Side-chain replacements in a nanobody against a DUF6984 protein

The target was a DUF6984 domain-containing protein from unclassified Bacteroidota. Its site was a set of strands and neighboring loops where hydrophobic side chains lay among acidic ones.

Target sequence: MRKLYQKEKLLINCILEGKSHEYDIENLYVSEMNDGGMGSLYFIMEDKDEHYRKMGRMIVEKQFLDTDNVPILVSLNVDEDGYLFELDIWRADFGIILEYPTC

Starting nanobody sequence: QVKLEESGGGLVQAGGSLRLSCAASGRTEGIFAMGWFRQTPGKERELVAAISVRTGLQHYADSVKGRFTISRDNAKSTVYLQMNSLKPEDTAVYYCAARRFSRHEDYWGPGTQVTVSS

In silico complex, binder last:
Amino acid sequence: MRKLYQKEKLLINCILEGKSHEYDIENLYVSEMNDGGMGSLYFIMEDKDEHYRKMGRMIVEKQFLDTDNVPILVSLNVDEDGYLFELDIWRADFGIILEYPTC
Amino acid sequence: QVKLEESGGGLVQAGGSLRLSCAASGRTEGIFAMGWFRQTPGKERELVAAISVRTGLQHYADSVKGRFTISRDNAKSTVYLQMNSLKPEDTAVYYCAARRFSRHEDYWGPGTQVTVSS
């Protein structure tokens, strides 16, 4: 469990396009997913058991290109109560991200 | 838990065509990407084609561009690989893969053999 790195905050702010004030991202805790080096994150709520939190919906998705022009899709999901749940990063060949996405 | 099942493999002569199918079952509501990989003995799995379930974005390995087409059925959790102009080099076990939201790595099917004779 850790706070967001600066590069992660920048990515989340970018894909939210100025709506990040609706989510308190500076104080969020995350855990890294074992996703094969793509950098996906799970958002942790201190007052809730992780087994009770379920995916609600994807609120934004944005496409990027890696340095070798392979597409990267970045999605931000909320749980059933509307709180941030997951940041999912997928490189289209299922391979390791070469350069973390930035705007 | 997601279960993937491939079908449509078999023996075909060079220049022929095959259509592979991959049906996903179980907790499929969070799948956002699916793809096809292939493997020959002694080599690592290599990407063949991938598709975003949500956007339809397609990506192909250079070795199959123009010959293979990935597609999906919007009404089912199923993706297809249309393989045209097959070559002996395309002989491999073909695996379906899926990526799901919610704390999971990739899911893989058991594979289907494709054999292209000269």

All structures and outcomes were computed rather than measured, so every statement about binding is a prediction. Numbering is sequential along each chain, not by an antibody scheme.

In the starting model, nanobody F32 and A33 in CDR1 and A50 in CDR2 gathered around target W90, while framework F37 and L47 met target F94 and D93. CDR2 also reached target P71 through L57 and H59, and the CDR3 backbone hydrogen-bonded to target E86. This design was the first reference, meaning the best design so far, from which each mutant was made and against which it was judged.

The first mutant changed G to L at position 35 in CDR1 and E to S at position 105 in CDR3. The glycine had grazed target F94, and the glutamate had no lasting contact. Predicted affinity was far lower, and no reliable pose emerged. Leucine may have crowded a spot with little room for a side chain, though the two replacements were not separated.

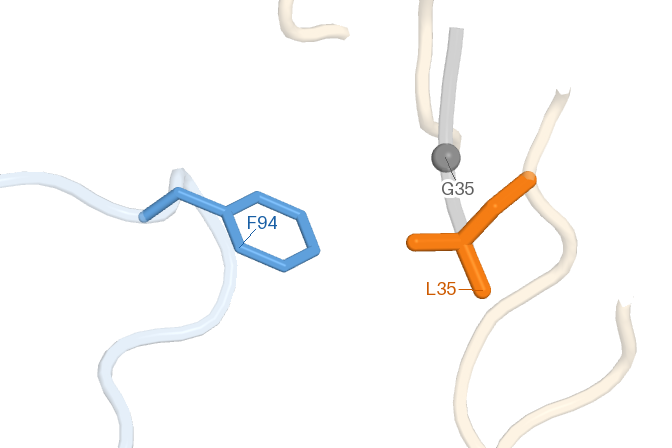
G to L at position 35 near target F94, with the old residue gray, the new one orange and target residues blue. Throughout, dashed lines are the polar contacts of just the one model drawn; only those that persist from model to model count as bonds in the text.

The next mutant changed L to R at position 57, a CDR2 residue that rested on target Q63 and P71. It ranked far worse and could not be placed confidently on the target. Because this replacement came alone, it suggested that the patch suited leucine's compact hydrocarbon much better than a long, charged side chain.

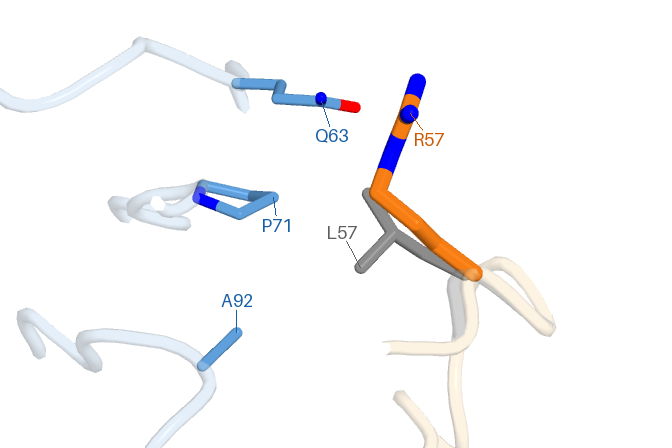
L to R at position 57, laid onto the reference pose beside target Q63, P71 and A92.

In CDR3, R to K at position 99 was paired with S to A at position 102. The arginine had formed a salt bridge with target D35 and lain against M38, W90 and F94, while the serine's backbone bonded to target E86. This mutant was predicted to bind more tightly and became the reference. K99 kept only the contact with target F94, and A102 kept the backbone bond, which needs no serine hydroxyl. The contacts did not explain the gain.

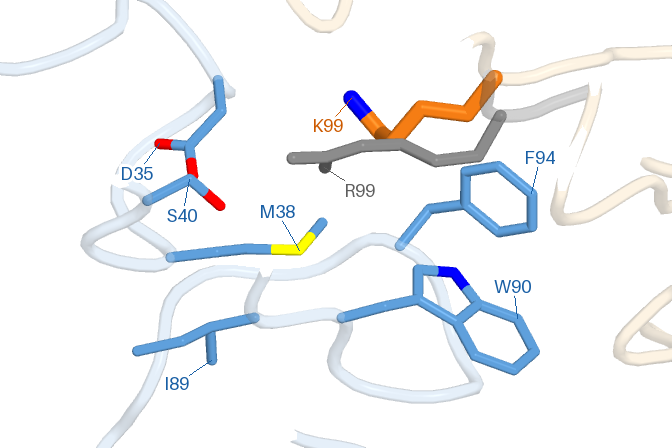
R to K at position 99, with target D35, M38, W90 and F94.

Another mutant combined G to R at position 35 with two CDR2 replacements, S to R at position 52 and R to L at position 54. The old residues had lain by target F94, W90 and M58, respectively. The set was predicted to destabilize the complex greatly, leaving no dependable pose. Two arginines in place of small residues may have overfilled the space beside the target's aromatic rings.

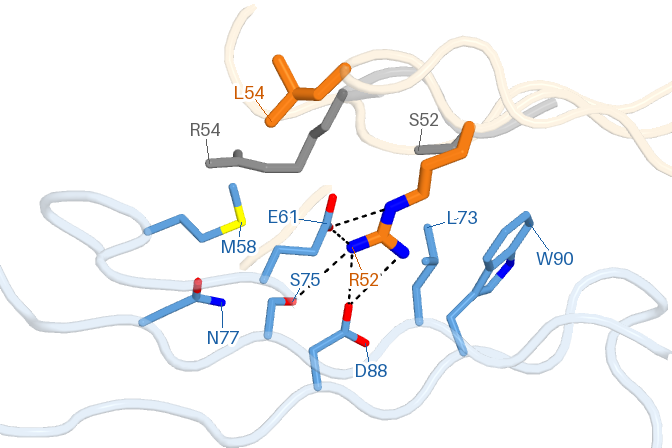
S to R at position 52 and R to L at position 54, with target M58, E61 and W90.

Next came G to Y at position 35, near target F94, and L to I at position 57, where leucine touched target Q63, P71 and L73. The mutant ranked far worse, and its placement was uncertain. Tyrosine's bulk was a plausible cause, but isoleucine branches closer to the backbone than leucine and could also have fitted poorly.

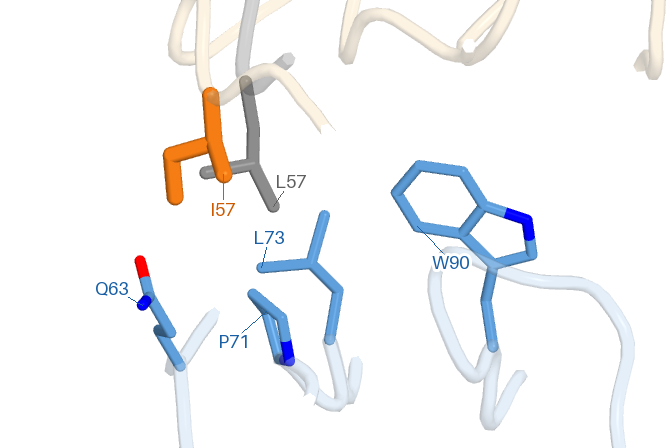
L to I at position 57, with target Q63, P71 and L73.

The following mutant carried A to F at position 33, T to H at position 55 in CDR2 and L to W at position 57. On the target, the alanine had met W90, the threonine had brushed E61 and L73, and the leucine had covered the P71 patch. Predicted binding was far weaker, with no trustworthy pose. All three side chains grew, so crowding was a reasonable guess, although none could be singled out.

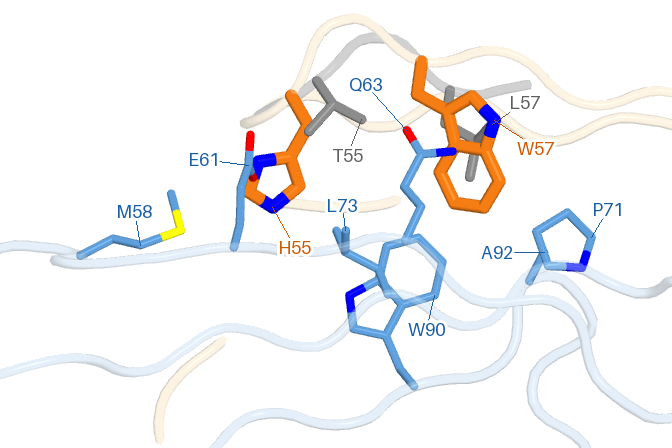
L to W at position 57 and T to H at position 55, with target E61, Q63, P71 and L73.

L to Q at position 57 was then joined by F to L at position 101 in CDR3. The old leucine had sat on the target's P71 patch and the phenylalanine on target M55 and D88. Predicted affinity fell sharply, and the model gave no convincing arrangement. Added polarity at one position, loss of a broad ring at the other, or both may have spoiled the packing.

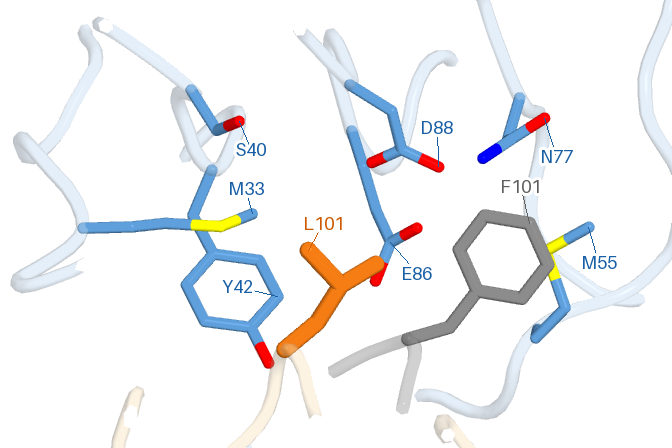
F to L at position 101, with target M55, N77, E86 and D88.

A single replacement followed, F to P at position 101, again exchanging the ring that lay on target M55 and D88. It ranked worse. Proline touched target E86 and D88 but not M55. Nanobody D106 gained contact with target F94, while nanobody H104 lost its packing on target M33 and D35 and its hydrogen bond to D88. Proline restricts the backbone, so it probably reshaped the loop as well as shortening its reach.

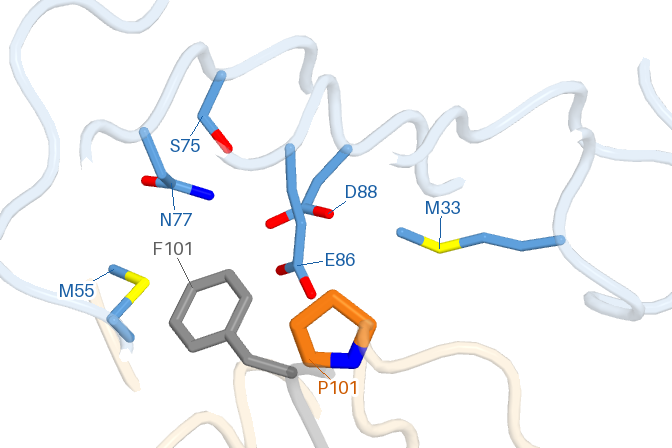
F to P at position 101, with target M55, E86 and D88.

The next mutant combined G to Y at position 35, F to A at position 101 and A to L at position 102. The glycine had been near target F94, the phenylalanine on target M55 and D88, and the alanine's backbone bonded to target E86. It was predicted to bind far more weakly and had no reliable pose. Every mutant that enlarged nanobody G35 had fared this way, hinting at a lack of space, though each carried other replacements too.

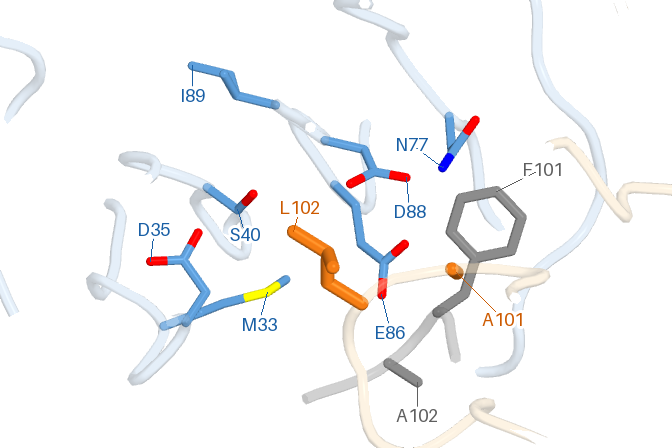
F to A at position 101 and A to L at position 102, with target N77, E86 and D88.

Back in CDR2, R to S at position 54 exchanged an arginine that leaned on target M58. This was predicted to stabilize the complex, and the mutant became the reference. S54 hydrogen-bonded to target E61, and nanobody F101 now reached target M58. The short hydroxyl side chain apparently suited the nearby carboxylate, and removing arginine may have opened the methionine to the CDR3 ring.

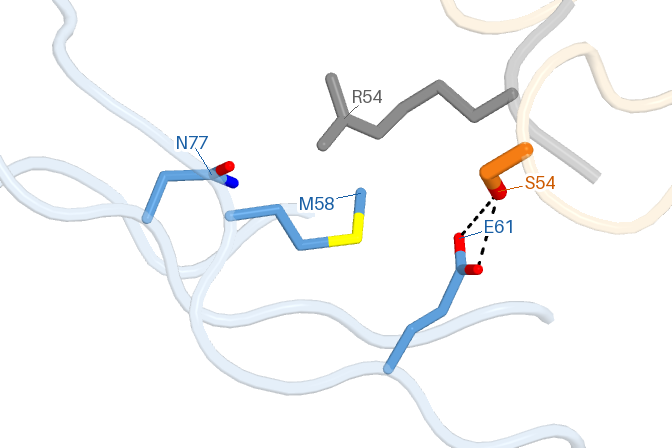
R to S at position 54, with target M58, E61 and N77.

F to Y at position 101 was next paired with R to S at position 103. The phenylalanine had contacted target M55, M58, N77 and D88. The arginine had rested on target Y42, with a salt bridge to E50 and a backbone bond to E86. Predicted affinity was about the same, so the reference stayed. Y101 kept the ring's contacts except target M58, while S103 only skimmed target M33. Either the arginine's interactions were worth little or tyrosine offset their loss.

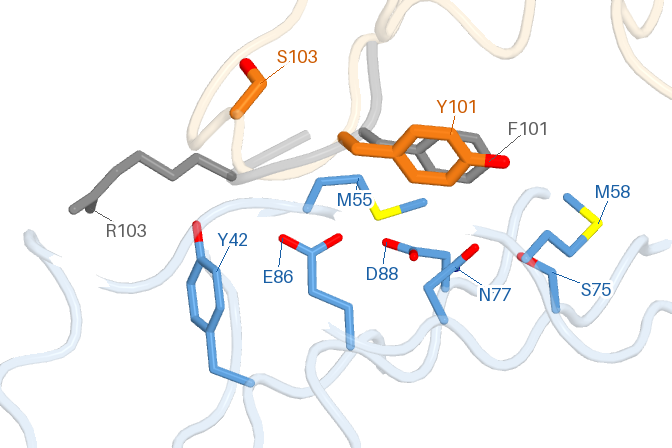
F to Y at position 101 and R to S at position 103, with target Y42, M55, E86 and D88.

Another mutant took T to S at position 55, F to Y at position 101 and D to T at position 106. The threonine had lightly touched target E61 and L73, the ring had occupied the target's M55 patch, and the aspartate had no steady partner. It ranked better and became the reference. S55 and T106 behaved like their predecessors, and Y101 lay on target M55 and D88. Nanobody S54 gained target M58, while R103 lost its backbone bond to target E86. These shifts offered no clear cause.

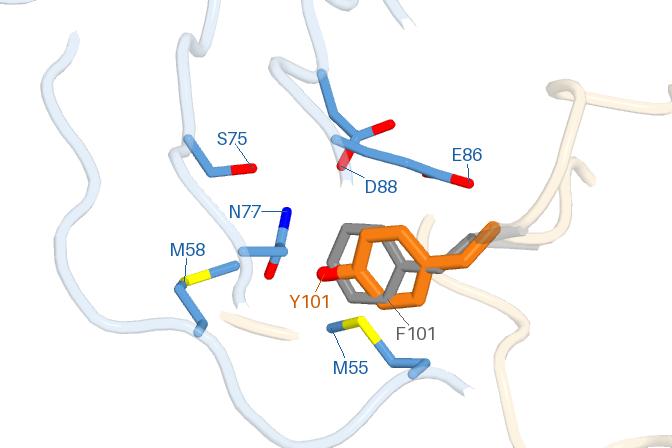
F to Y at position 101, with target M55, M58, E86 and D88.

Then came A to L at position 33, S to T at position 54 and K to H at position 99. On the target, the alanine had touched W90, the serine M58 and E61, and the lysine F94. Predicted affinity was far lower. L33 met target F94 instead, H99 touched both aromatic residues, and T54 kept serine's contacts. Target W90 lost nanobody A50 and gained H104, which gave up its bond to target D88. Extra bulk around the tryptophan may have disturbed the fit.

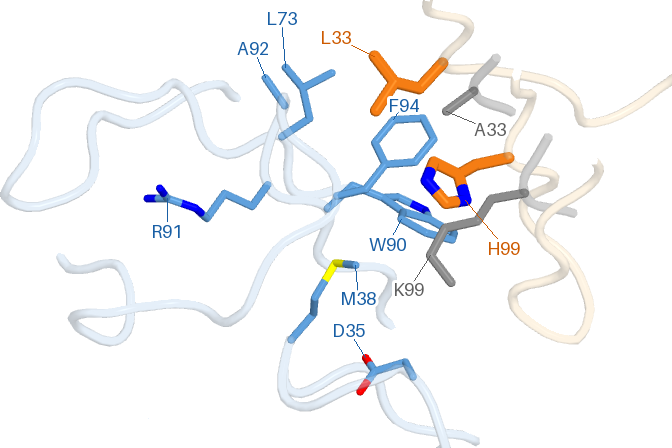
K to H at position 99 and A to L at position 33, with target M38, W90 and F94.

Y to W at position 101 was tried with H to F at position 104. The tyrosine had lain on target M55 and D88. The histidine had touched target M33, D35 and D88 and hydrogen-bonded to S40 and D88. The pair was predicted to destabilize the complex. W101 retained only target M55, F104 only target M33 and D35, and A102 lost its backbone bond to target E86. The larger rings perhaps displaced the loop.

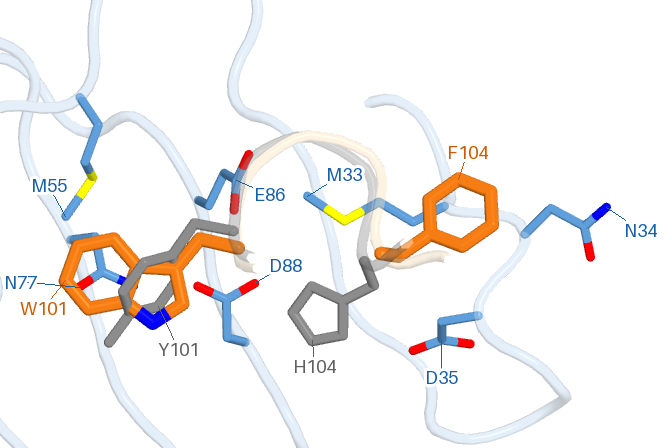
H to F at position 104 and Y to W at position 101, with target M33, D35, M55 and D88.

H to R at position 104 alone replaced the same histidine, with its bonds to target S40 and D88. The mutant was predicted to bind more weakly. Arginine merely brushed target N34 and formed no salt bridge despite the nearby aspartates. Its length probably fitted this spot poorly, whatever the appeal of its charge.

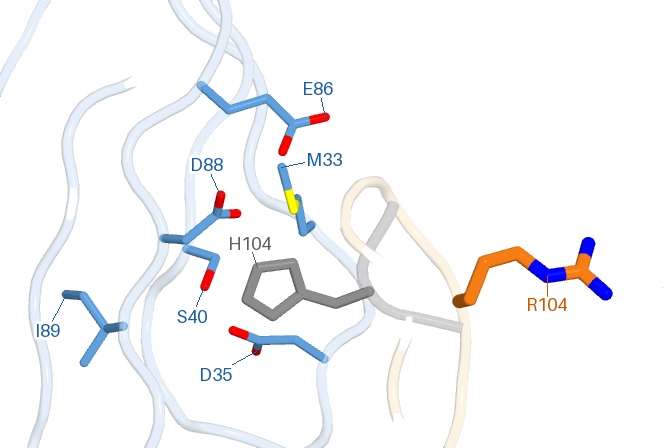
H to R at position 104, with target M33, D35, S40 and D88.

A further mutant combined K to R at position 99, R to S at position 103 and H to G at position 104. The lysine had touched target F94, the arginine had skimmed target M33, N34, Y42 and E86, and the histidine had bonded to target S40 and D88. It ranked about level, and the reference was kept. R99 stayed on target F94, S103 and G104 made only glancing contacts, and A102 gained a backbone bond to target Y42. The histidine thus seemed dispensable here, perhaps because glycine let the loop adjust.

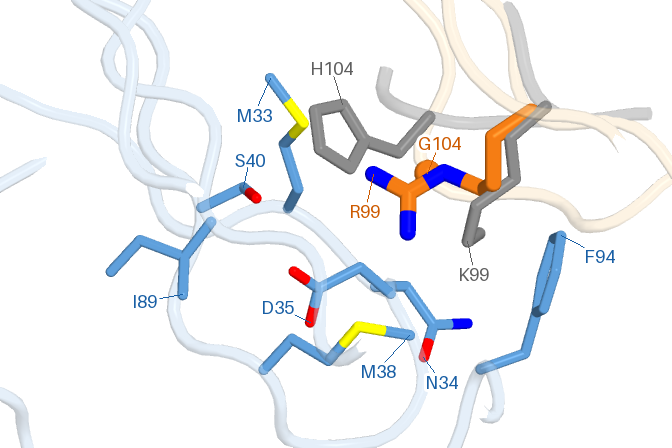
H to G at position 104 and K to R at position 99, with target M33, N34, D35 and F94.

F to S at position 32 was then combined with R to S at position 103 and H to G at position 104. The phenylalanine had rested on target W90, the arginine had only light contacts, and the histidine had held target S40 and D88. Predicted affinity was higher, making this the reference. S32 had no lasting contact, S103 grazed target M33, and G104 grazed target N34 and D35, but Y101 gained target M58 and E86. Trimming side chains may have let the tyrosine settle. This mutant differed from the previous one at both 32 and 99, so S32 alone could not be credited.

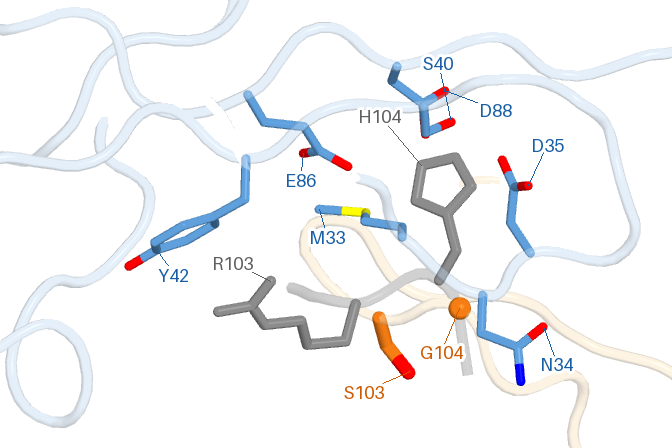
H to G at position 104 and R to S at position 103, with target M33, N34, D35 and Y42.

That mutant was the best overall, ranking far better than the start with a confidently modelled interface. It carried the new residues S32, S54, S55, K99, Y101, A102, S103, G104 and T106.

Final nanobody sequence: QVKLEESGGGLVQAGGSLRLSCAASGRTEGISAMGWFRQTPGKERELVAAISVSSGLQHYADSVKGRFTISRDNAKSTVYLQMNSLKPEDTAVYYCAAKRYASGETYWGPGTQVTVSS

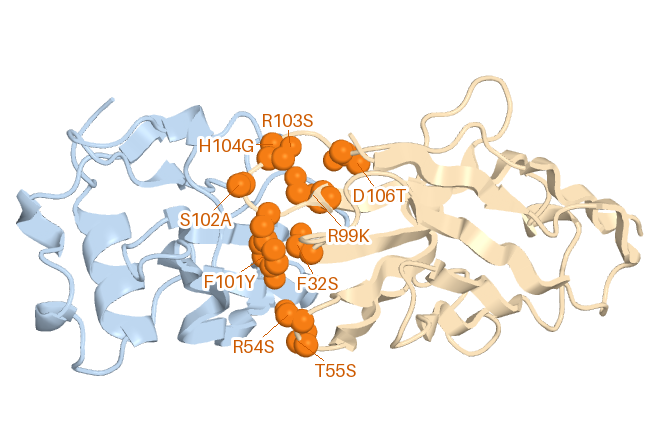
The final complex, with the target pale blue, the nanobody pale orange and side chains that differ from the start as orange spheres.

Taken together, the predictions favored a binder that left room for the target's aromatic residues. Small nanobody side chains at A33, A50 and S52 cradled target W90, while nanobody F37, A97, K99 and T106 surrounded target F94. In CDR2, they favored leucine at 57 beside H59 on target P71, and serine at 54 bonding to target E61. In CDR3, they favored phenylalanine or tyrosine at 101 over target M55, M58 and D88, and a small residue at 102 with its backbone bonded to target E86. Small residues also served at 103 and 104.

The clearest things to avoid in the nanobody were arginine at 57 or 104 and proline at 101, each of which lowered predicted affinity by itself. Larger residues at 33, 35 and 52 also appeared unfavorable, though only tested alongside other replacements. Although the site was acidic, the predictions favored close fit over added positive charge.